Side-chain swaps in a minibinder against a pyridoxamine 5'-phosphate oxidase domain protein

The target is a pyridoxamine 5'-phosphate oxidase N-terminal domain-containing protein from the Terrabacteria group: MISQEIQTLLSKSNNAIIGVNRTVGAPQLTPVWYAWDGTSFFFTTTKDRAKYLNLKRDPSISLIVDDLATHKYVVAYGRAEIIEHNFGKLLHPIVEKYAPADRVELMVKSVIDDPSRVLIVLHPDKILTNE

The starting binder has 94 residues: SKLTGQEKQLQADRRAERKELKALLDKGIAIAAQPNVSDAEQAEAEQIYVKGLIWIRDGDYADFAEEAELEDINELFALIKKLGELLDEVRAAR

Here is the predicted structure of the unmutated complex.
């Protein structure tokens, strides 16, 4: 169970930076829009992105959300699950968090209508925070 | 550069994606810049704008891009911003 302060941090629209392993060299880092449901982190990508190909090969993933306003951050380590179908209800909270309210439904539809679209679930096995 | 076959395919995919998005944004801007925009036209231009915002947020839009391609990427950012501004004006006129 994470603290209320960390739950508040994760509700803000700061980007997450995800880290995924490459075959050689340092991990790939990319910013993503995400949501946290109390158990797992969710973000979306497409099958024609490097991060998808890397996660398909090696599902090890890390994430950091850094909040400069409070000097707090959350780091998660875990495994990625790739969801290829019927993920609209998991996608909706992500878009609602970052998009203007009057564009949420249009954006969700546009994302879901892309046949290459997938949703990534980060299942944490370790979460670290500073106080 | 010494790209692998998979990396060359990723590069080609991003190039095709940028070309398609530019054509859509040009169309959306033309729609939104009209003196009278119908509800159906506004909805089409809004769809295009949202596709631009999604492109920004997918990240990796510059996967294996050569330096010469950065102007094309910056142009897309500018076109997305312009379309958003025009659509704000369309909404204000209603």
């Amino acid at each position: 169970m994470i603290s209320q302060e960390i739950q508040t941090l994760l509700s803000k629209s700061n980007n997450a930076i995800i880290g995924v392993n490459r075959t050689v060299g340092a991990p790939q880092l990319t910013p993503v829009w995400y949501a946290w449901d109390g158990t797992s982190f969710f973000f979306t990508t497409t099958k024609d992105r490097a991060k998808y190909l890397n996660l398909k090969r090696d599902p090890s993933i890390s994430l950091i959300v850094d909040d400069l306003a409070t000097h707090k951050y959350v780091v998660a380590y875990g495994r990625a699950e790739i969801i290829e179908h019927n993920f609209g209800k998991l996608l909706h909270p992500i878009v609602e968090k970052y998009a203007p309210a009057d564009r949420v439904e249009l954006m969700v539809k546009s994302v879901i209508d892309d046949p290459s679209r997938v949703l990534i679930v980060l299942h944490p096995d370790k979460i670290l925070t500073n106080e | 550069s010494k790209l692998t076959g998979q990396e060359k395919q990723l590069q080609a995919d991003r190039r095709a994606e940028r070309k398609e998005l530019k054509a859509l944004l040009d169309k959306g801007i033309a729609i939104a810049a009209q003196p009278n925009v119908s509800d159906a036209e506004q909805a089409e231009a809004e769809q295009i704008y949202v596709k631009g915002l999604i492109w920004i947020r997918d990240g990796d839009y510059a996967d294996f891009a050569e330096e010469a391609e950065l102007e094309d990427i910056n142009e897309l950012f500018a076109l997305i911003k312009k379309l958003g501004e025009l659509l704000d004006e369309v909404r204000a006129a209603r």

The binder's first helix lies along the target's Asp48, Arg49, Ala50 and Leu53. Its second helix meets the target's Arg103, Leu106, Met107, Ser110 and Val111, and ends near Trp33, Lys51 and Arg117. Its third helix reaches the target's Asp102.

All structures and outcomes here are computed, and none has been tested by experiment. Each design is built on the parent sequence, meaning the best so far, and compared with it.

1. What does Leu10Phe + Glu17Leu do in the first helix? It is predicted to weaken binding. In the parent sequence, Leu10 rests on the target's Ala50 and Leu53, and Glu17 forms a salt bridge with the target's Arg49. The new design cannot be placed reliably. Crowding by the ring or loss of the charge pair could be responsible, and neither swap is kept.

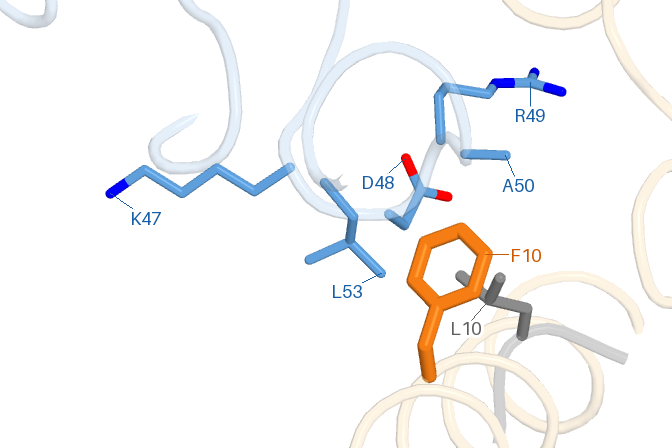
Leu10Phe near the target's Arg49, Ala50 and Leu53, with the old side chain gray, the new one orange and target residues blue. Only one of the repeated predictions is pictured each time, with dashes for its possible hydrogen bonds; a bond that most other predictions lack is treated as absent in the text.

2. How does Tyr49Arg fare in the second helix? This design is predicted to bind far worse, and is dropped. Tyr49 lies against the target's Arg103, and an aromatic ring is a good partner for arginine's flat, charged end. The new complex is too uncertain to read, but the swap probably replaces that packing with repulsion between positive charges.

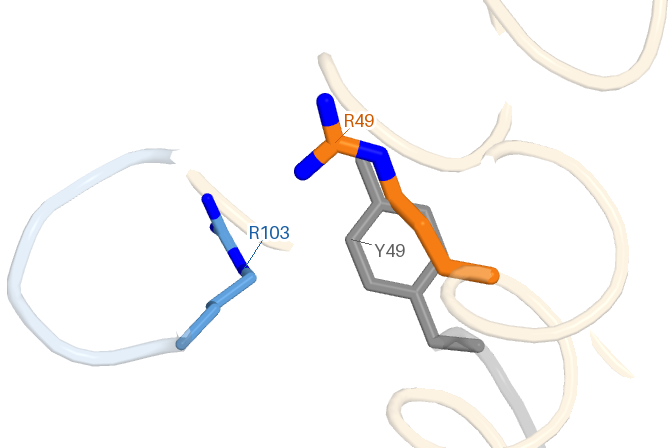
Tyr49Arg beside the target's Arg103.

3. What about Lys51Arg + Leu53Gly, in the same helix? The pair comes out far behind in the prediction and is discarded. The binder's Lys51 only grazes the target's Ser110, while its Leu53 packs against the target's Met107. No trustworthy arrangement emerges after the swaps. Glycine is the likelier cause, since it removes a hydrophobic side chain and destabilizes helices, but it is not tested alone.

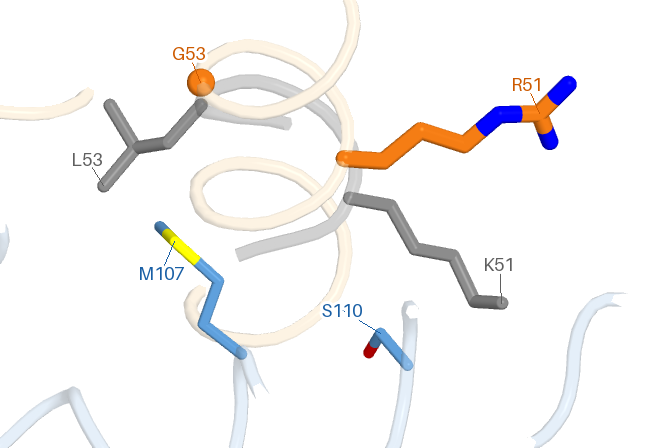
Lys51Arg + Leu53Gly with the target's Met107 and Ser110.

4. What follows from Glu46Tyr + Arg57Glu? Binding is predicted to weaken greatly, so the parent sequence stays. Glu46 pairs with the target's Arg103, and Arg57 leans on the target's Trp33. The new contacts are unknown because the binder's position is uncertain. Tyrosine gives up a salt bridge and glutamate puts a negative charge by an aromatic ring, so either could contribute.

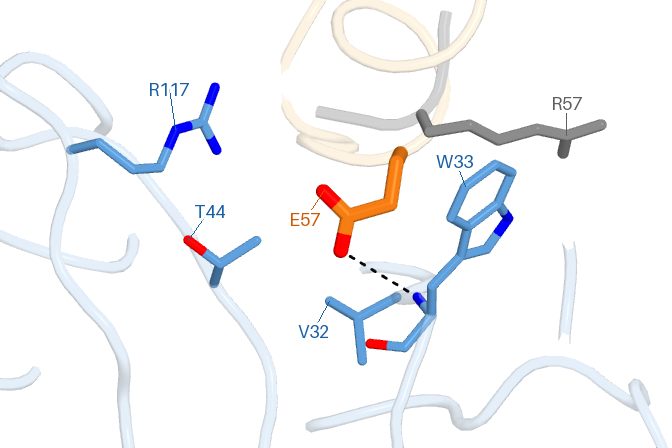
Arg57Glu among the target's Val32, Trp33, Thr44 and Arg117.

5. How does Gln47Leu compare? It is predicted to bind better and becomes the parent sequence. Both side chains sit in the second helix against the target's Leu106, and elsewhere the binder's Ile54 loses its contact with the target's Ser110. These contacts do not explain the gain, although leucine's strong preference for helices may help.

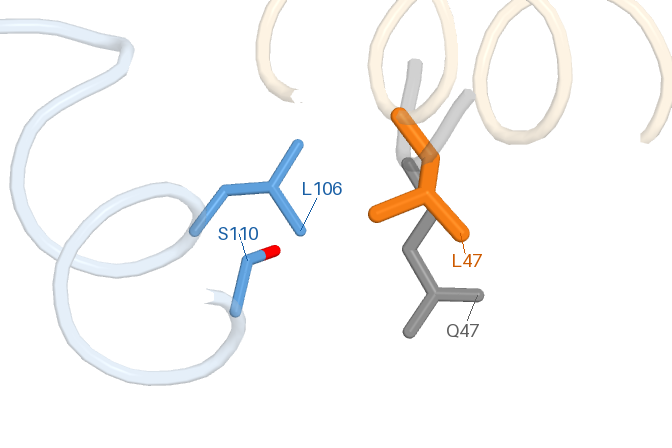
Gln47Leu next to the target's Leu106 and Ser110.

6. What happens with Gly59Glu, in the loop after the second helix? It comes out behind in the prediction and is set aside. Gly59 only brushes the target's Thr30, Pro31 and Lys51, whereas Glu59 forms a salt bridge with the target's Arg49. Meanwhile the binder's Gln6 loses the target's Leu53, and its Leu10 loses the target's Ala50. Perhaps the loop needs glycine's small size or flexibility, and accommodating glutamate shifts the first helix.

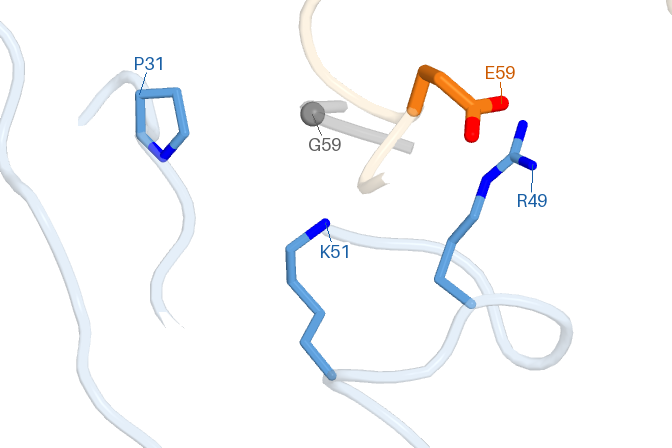
Gly59Glu with the target's Pro31, Arg49 and Lys51.

7. Where does Gln34Lys + Arg57Met lead? This design is predicted to bind far better, and both swaps enter the parent sequence. Position 34, in a loop, has no lasting target contact before or after. Arg57 hydrogen-bonds to the target's Asn15 and touches Trp33; Met57 gives up that bond but nestles against the target's Trp33, Thr44 and Met107. The binder's Glu7 also gains a salt bridge to the target's Arg22, and its Ile54 regains the target's Ser110. A flexible, uncharged side chain plausibly suits this largely hydrophobic patch, though the two swaps are never separated.

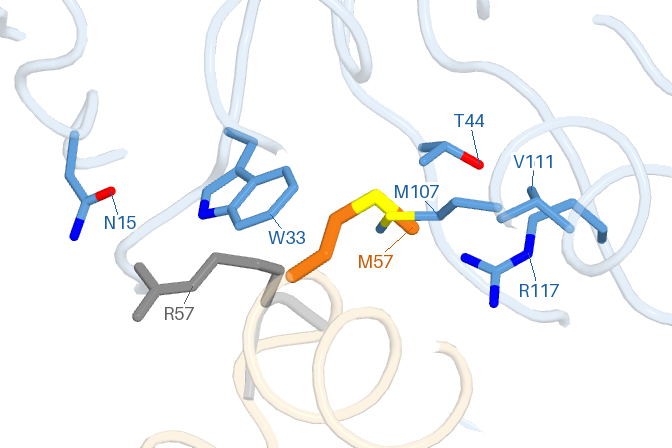
Arg57Met among the target's Asn15, Trp33, Thr44 and Met107.

8. What is the effect of Gln6Lys + Ile56Thr? It is predicted to weaken binding sharply, and is not kept. Gln6, in the first helix, packs on the target's Leu53, and Ile56, in the second, on the target's Trp33; both replacements keep only a faint touch. New backbone hydrogen bonds form with the target's Trp33 and Pro31, but the binder's Glu7 loses its salt bridge. Smaller, more polar threonine may cover the tryptophan poorly, although lysine could share the responsibility.

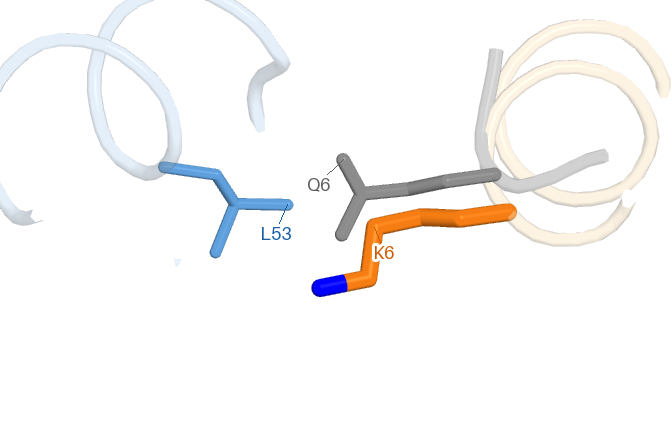
Gln6Lys beside the target's Leu53.

9. What comes of Glu46Gln + Arg91Ile? Predicted binding is about the same, and the parent sequence stands. At position 46, the salt bridge to the target's Arg103 becomes a hydrogen bond. In the third helix, Arg91 pairs with the target's Asp102 but also sits near the like charge of Arg103; isoleucine hardly reaches either. Neither salt bridge seems essential, though the swaps could offset each other.

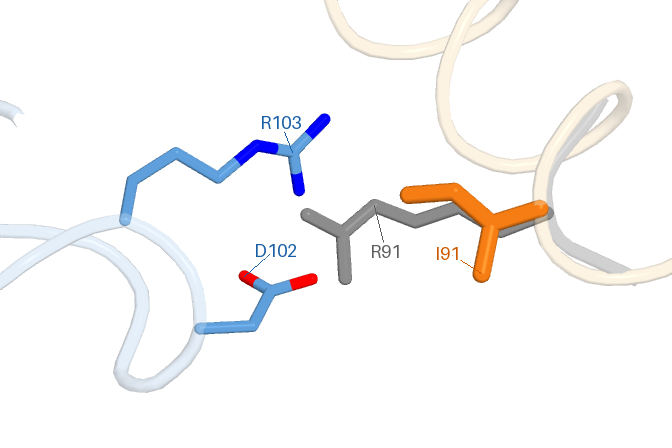
Arg91Ile with the target's Asp102 and Arg103.

10. How does Ala62Ile do in the loop? It comes out level in the prediction and is not adopted. Ala62 touches the target's Thr30, while isoleucine finds no consistent partner, suggesting that this small contact matters little.

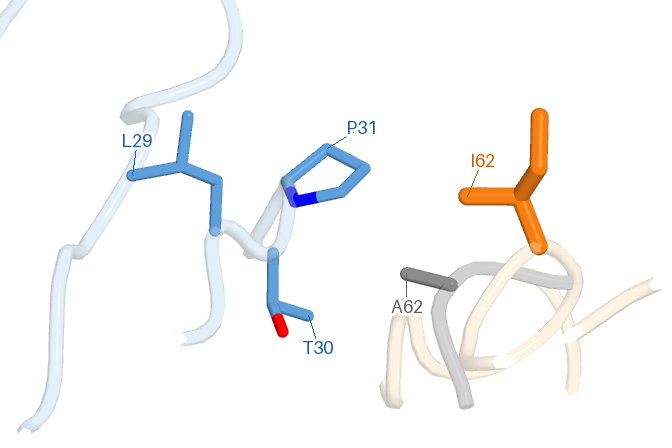
Ala62Ile near the target's Leu29, Thr30 and Pro31.

11. And Val50Ile + Ala62Ile together? Again the predicted binding hardly changes, so the parent sequence remains. Like valine, Ile50 packs against the target's Arg103, Leu106 and Met107, while Ile62 trades the target's Thr30 for a light touch on Leu29 and Pro31. Position 50 apparently has room for an extra carbon but gains no new partner from it.

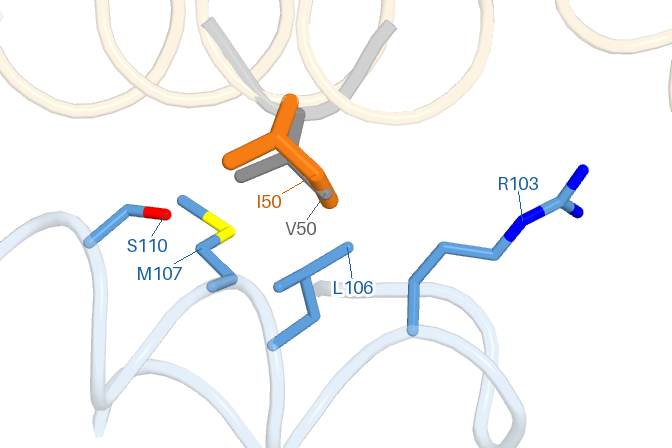
Val50Ile among the target's Arg103, Leu106, Met107 and Ser110.

12. What does Tyr61Asn do in that loop? It is predicted to bind about as well, and is left out. Tyr61 only skims the target's Pro31, and asparagine makes no regular contact, so there is probably little to lose.

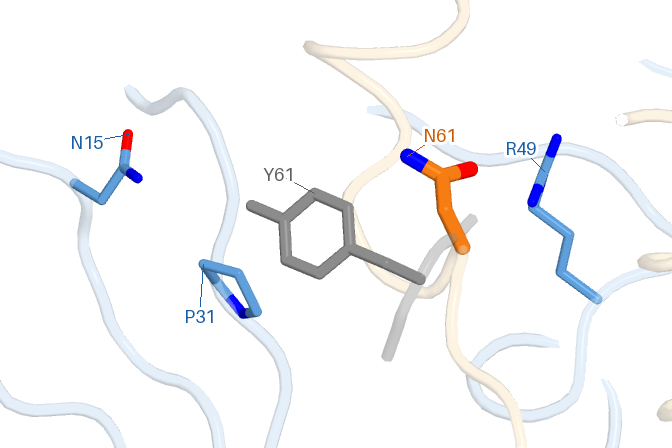
Tyr61Asn near the target's Asn15, Pro31 and Arg49.

13. What about Leu47Lys? The prediction shows a tie, and leucine stays. In the current parent sequence, Leu47 just grazes the target's Leu106 and Ser110; lysine packs on Leu106, presumably through its carbon chain. This position therefore does not seem to require a purely hydrophobic residue.

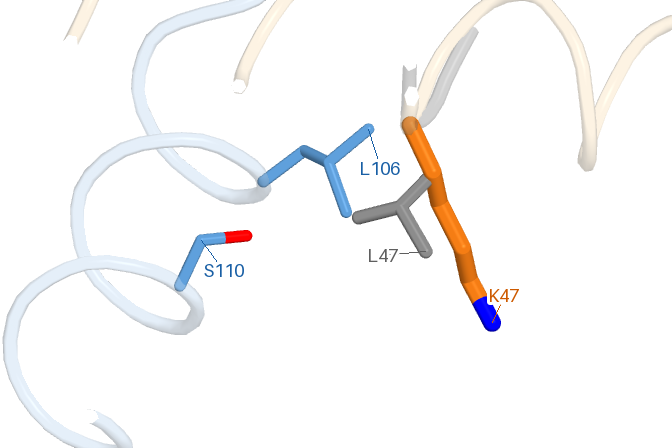
Leu47Lys next to the target's Leu106 and Ser110.

14. How does Arg91Tyr fare? Predicted binding is essentially unchanged, and arginine is retained. Tyrosine makes no steady contact, giving up both the salt bridge to the target's Asp102 and the like-charge encounter with Arg103. Attraction and repulsion may roughly cancel here, which also fits the isoleucine design.

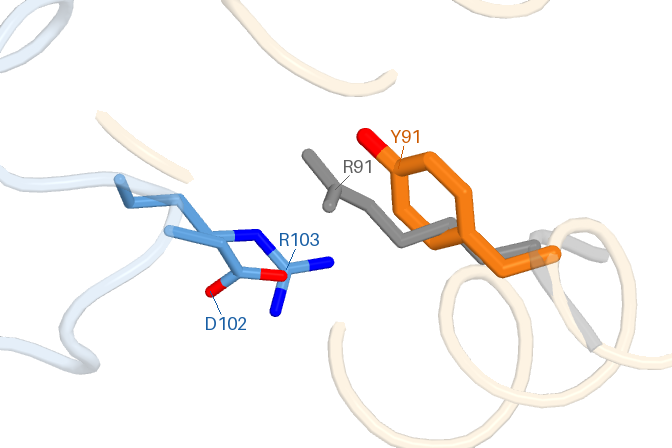
Arg91Tyr with the target's Asp102 and Arg103.

15. What results from Gln6Gly + Tyr61Trp? The design comes out even in the prediction and is not carried forward. Glycine loses the target's Leu53, while tryptophan settles more fully on the target's Pro31 than tyrosine does. These effects may balance, or both may be minor. The tolerance of glycine hints that lost packing at position 6 is not enough to explain design 8.

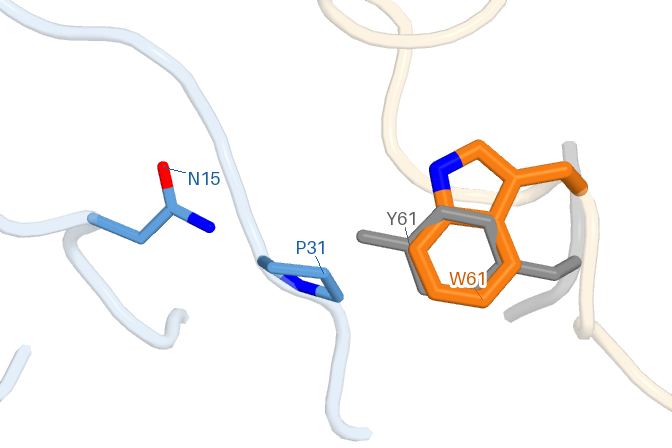
Tyr61Trp near the target's Asn15 and Pro31.

16. What does the charge reversal Glu17Arg do? It is predicted to bind about the same, leaving the parent sequence in place. Glu17 pairs with the target's Arg49 while lying near Asp48; arginine pairs with Asp48 while lying against Arg49. The binder's Arg14 also loses its salt bridge to the target's Asp48. With opposite charges side by side, either choice seems to meet both attraction and repulsion.

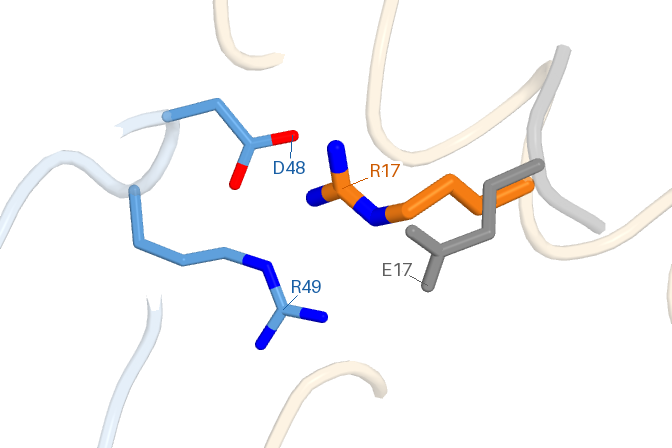
Glu17Arg beside the target's Asp48 and Arg49.

The best design overall is design 7, which carries Gln34Lys + Gln47Leu + Arg57Met and is predicted to bind far better than the start, with a confidently modelled interface: SKLTGQEKQLQADRRAERKELKALLDKGIAIAAKPNVSDAEQAEAELIYVKGLIWIMDGDYADFAEEAELEDINELFALIKKLGELLDEVRAAR

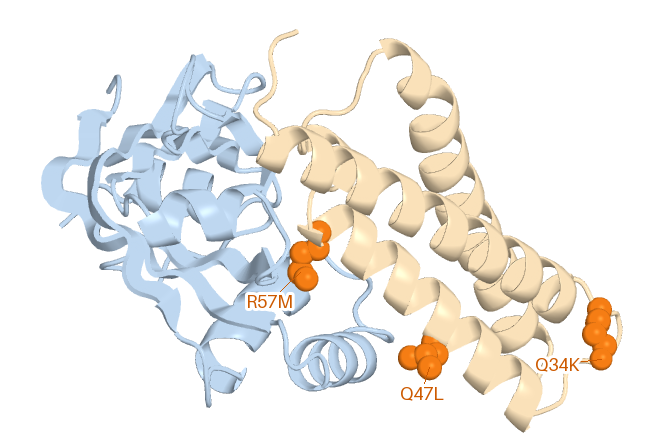
The final complex, with the target pale blue, the binder pale orange and the side chains that differ from the start as orange spheres.

What does this target want? The predictions favor a hydrophobic face on the binder's second helix: valine or isoleucine at 50, Leu53 and Ile54 around the target's Met107, and Ile56 and Met57 on its Trp33. They favor Tyr49 against the target's Arg103, leucine or lysine at 47, and glycine at 59. The best design also keeps Leu10 on the target's Ala50 and Leu53, Arg14 paired with its Asp48, and Asp58 with its Arg49 and Arg117, though none of these is tested alone. Binder positions 61, 62 and 91 tolerate the replacements tried, and 17 accepts either charge.

The predictions argue most directly against arginine at 49 and glutamate at 59. Paired swaps also suggest avoiding glycine at 53, threonine at 56 and glutamate at 57. Overall, they appear to favor preserving the second helix's packing over adding salt bridges around it.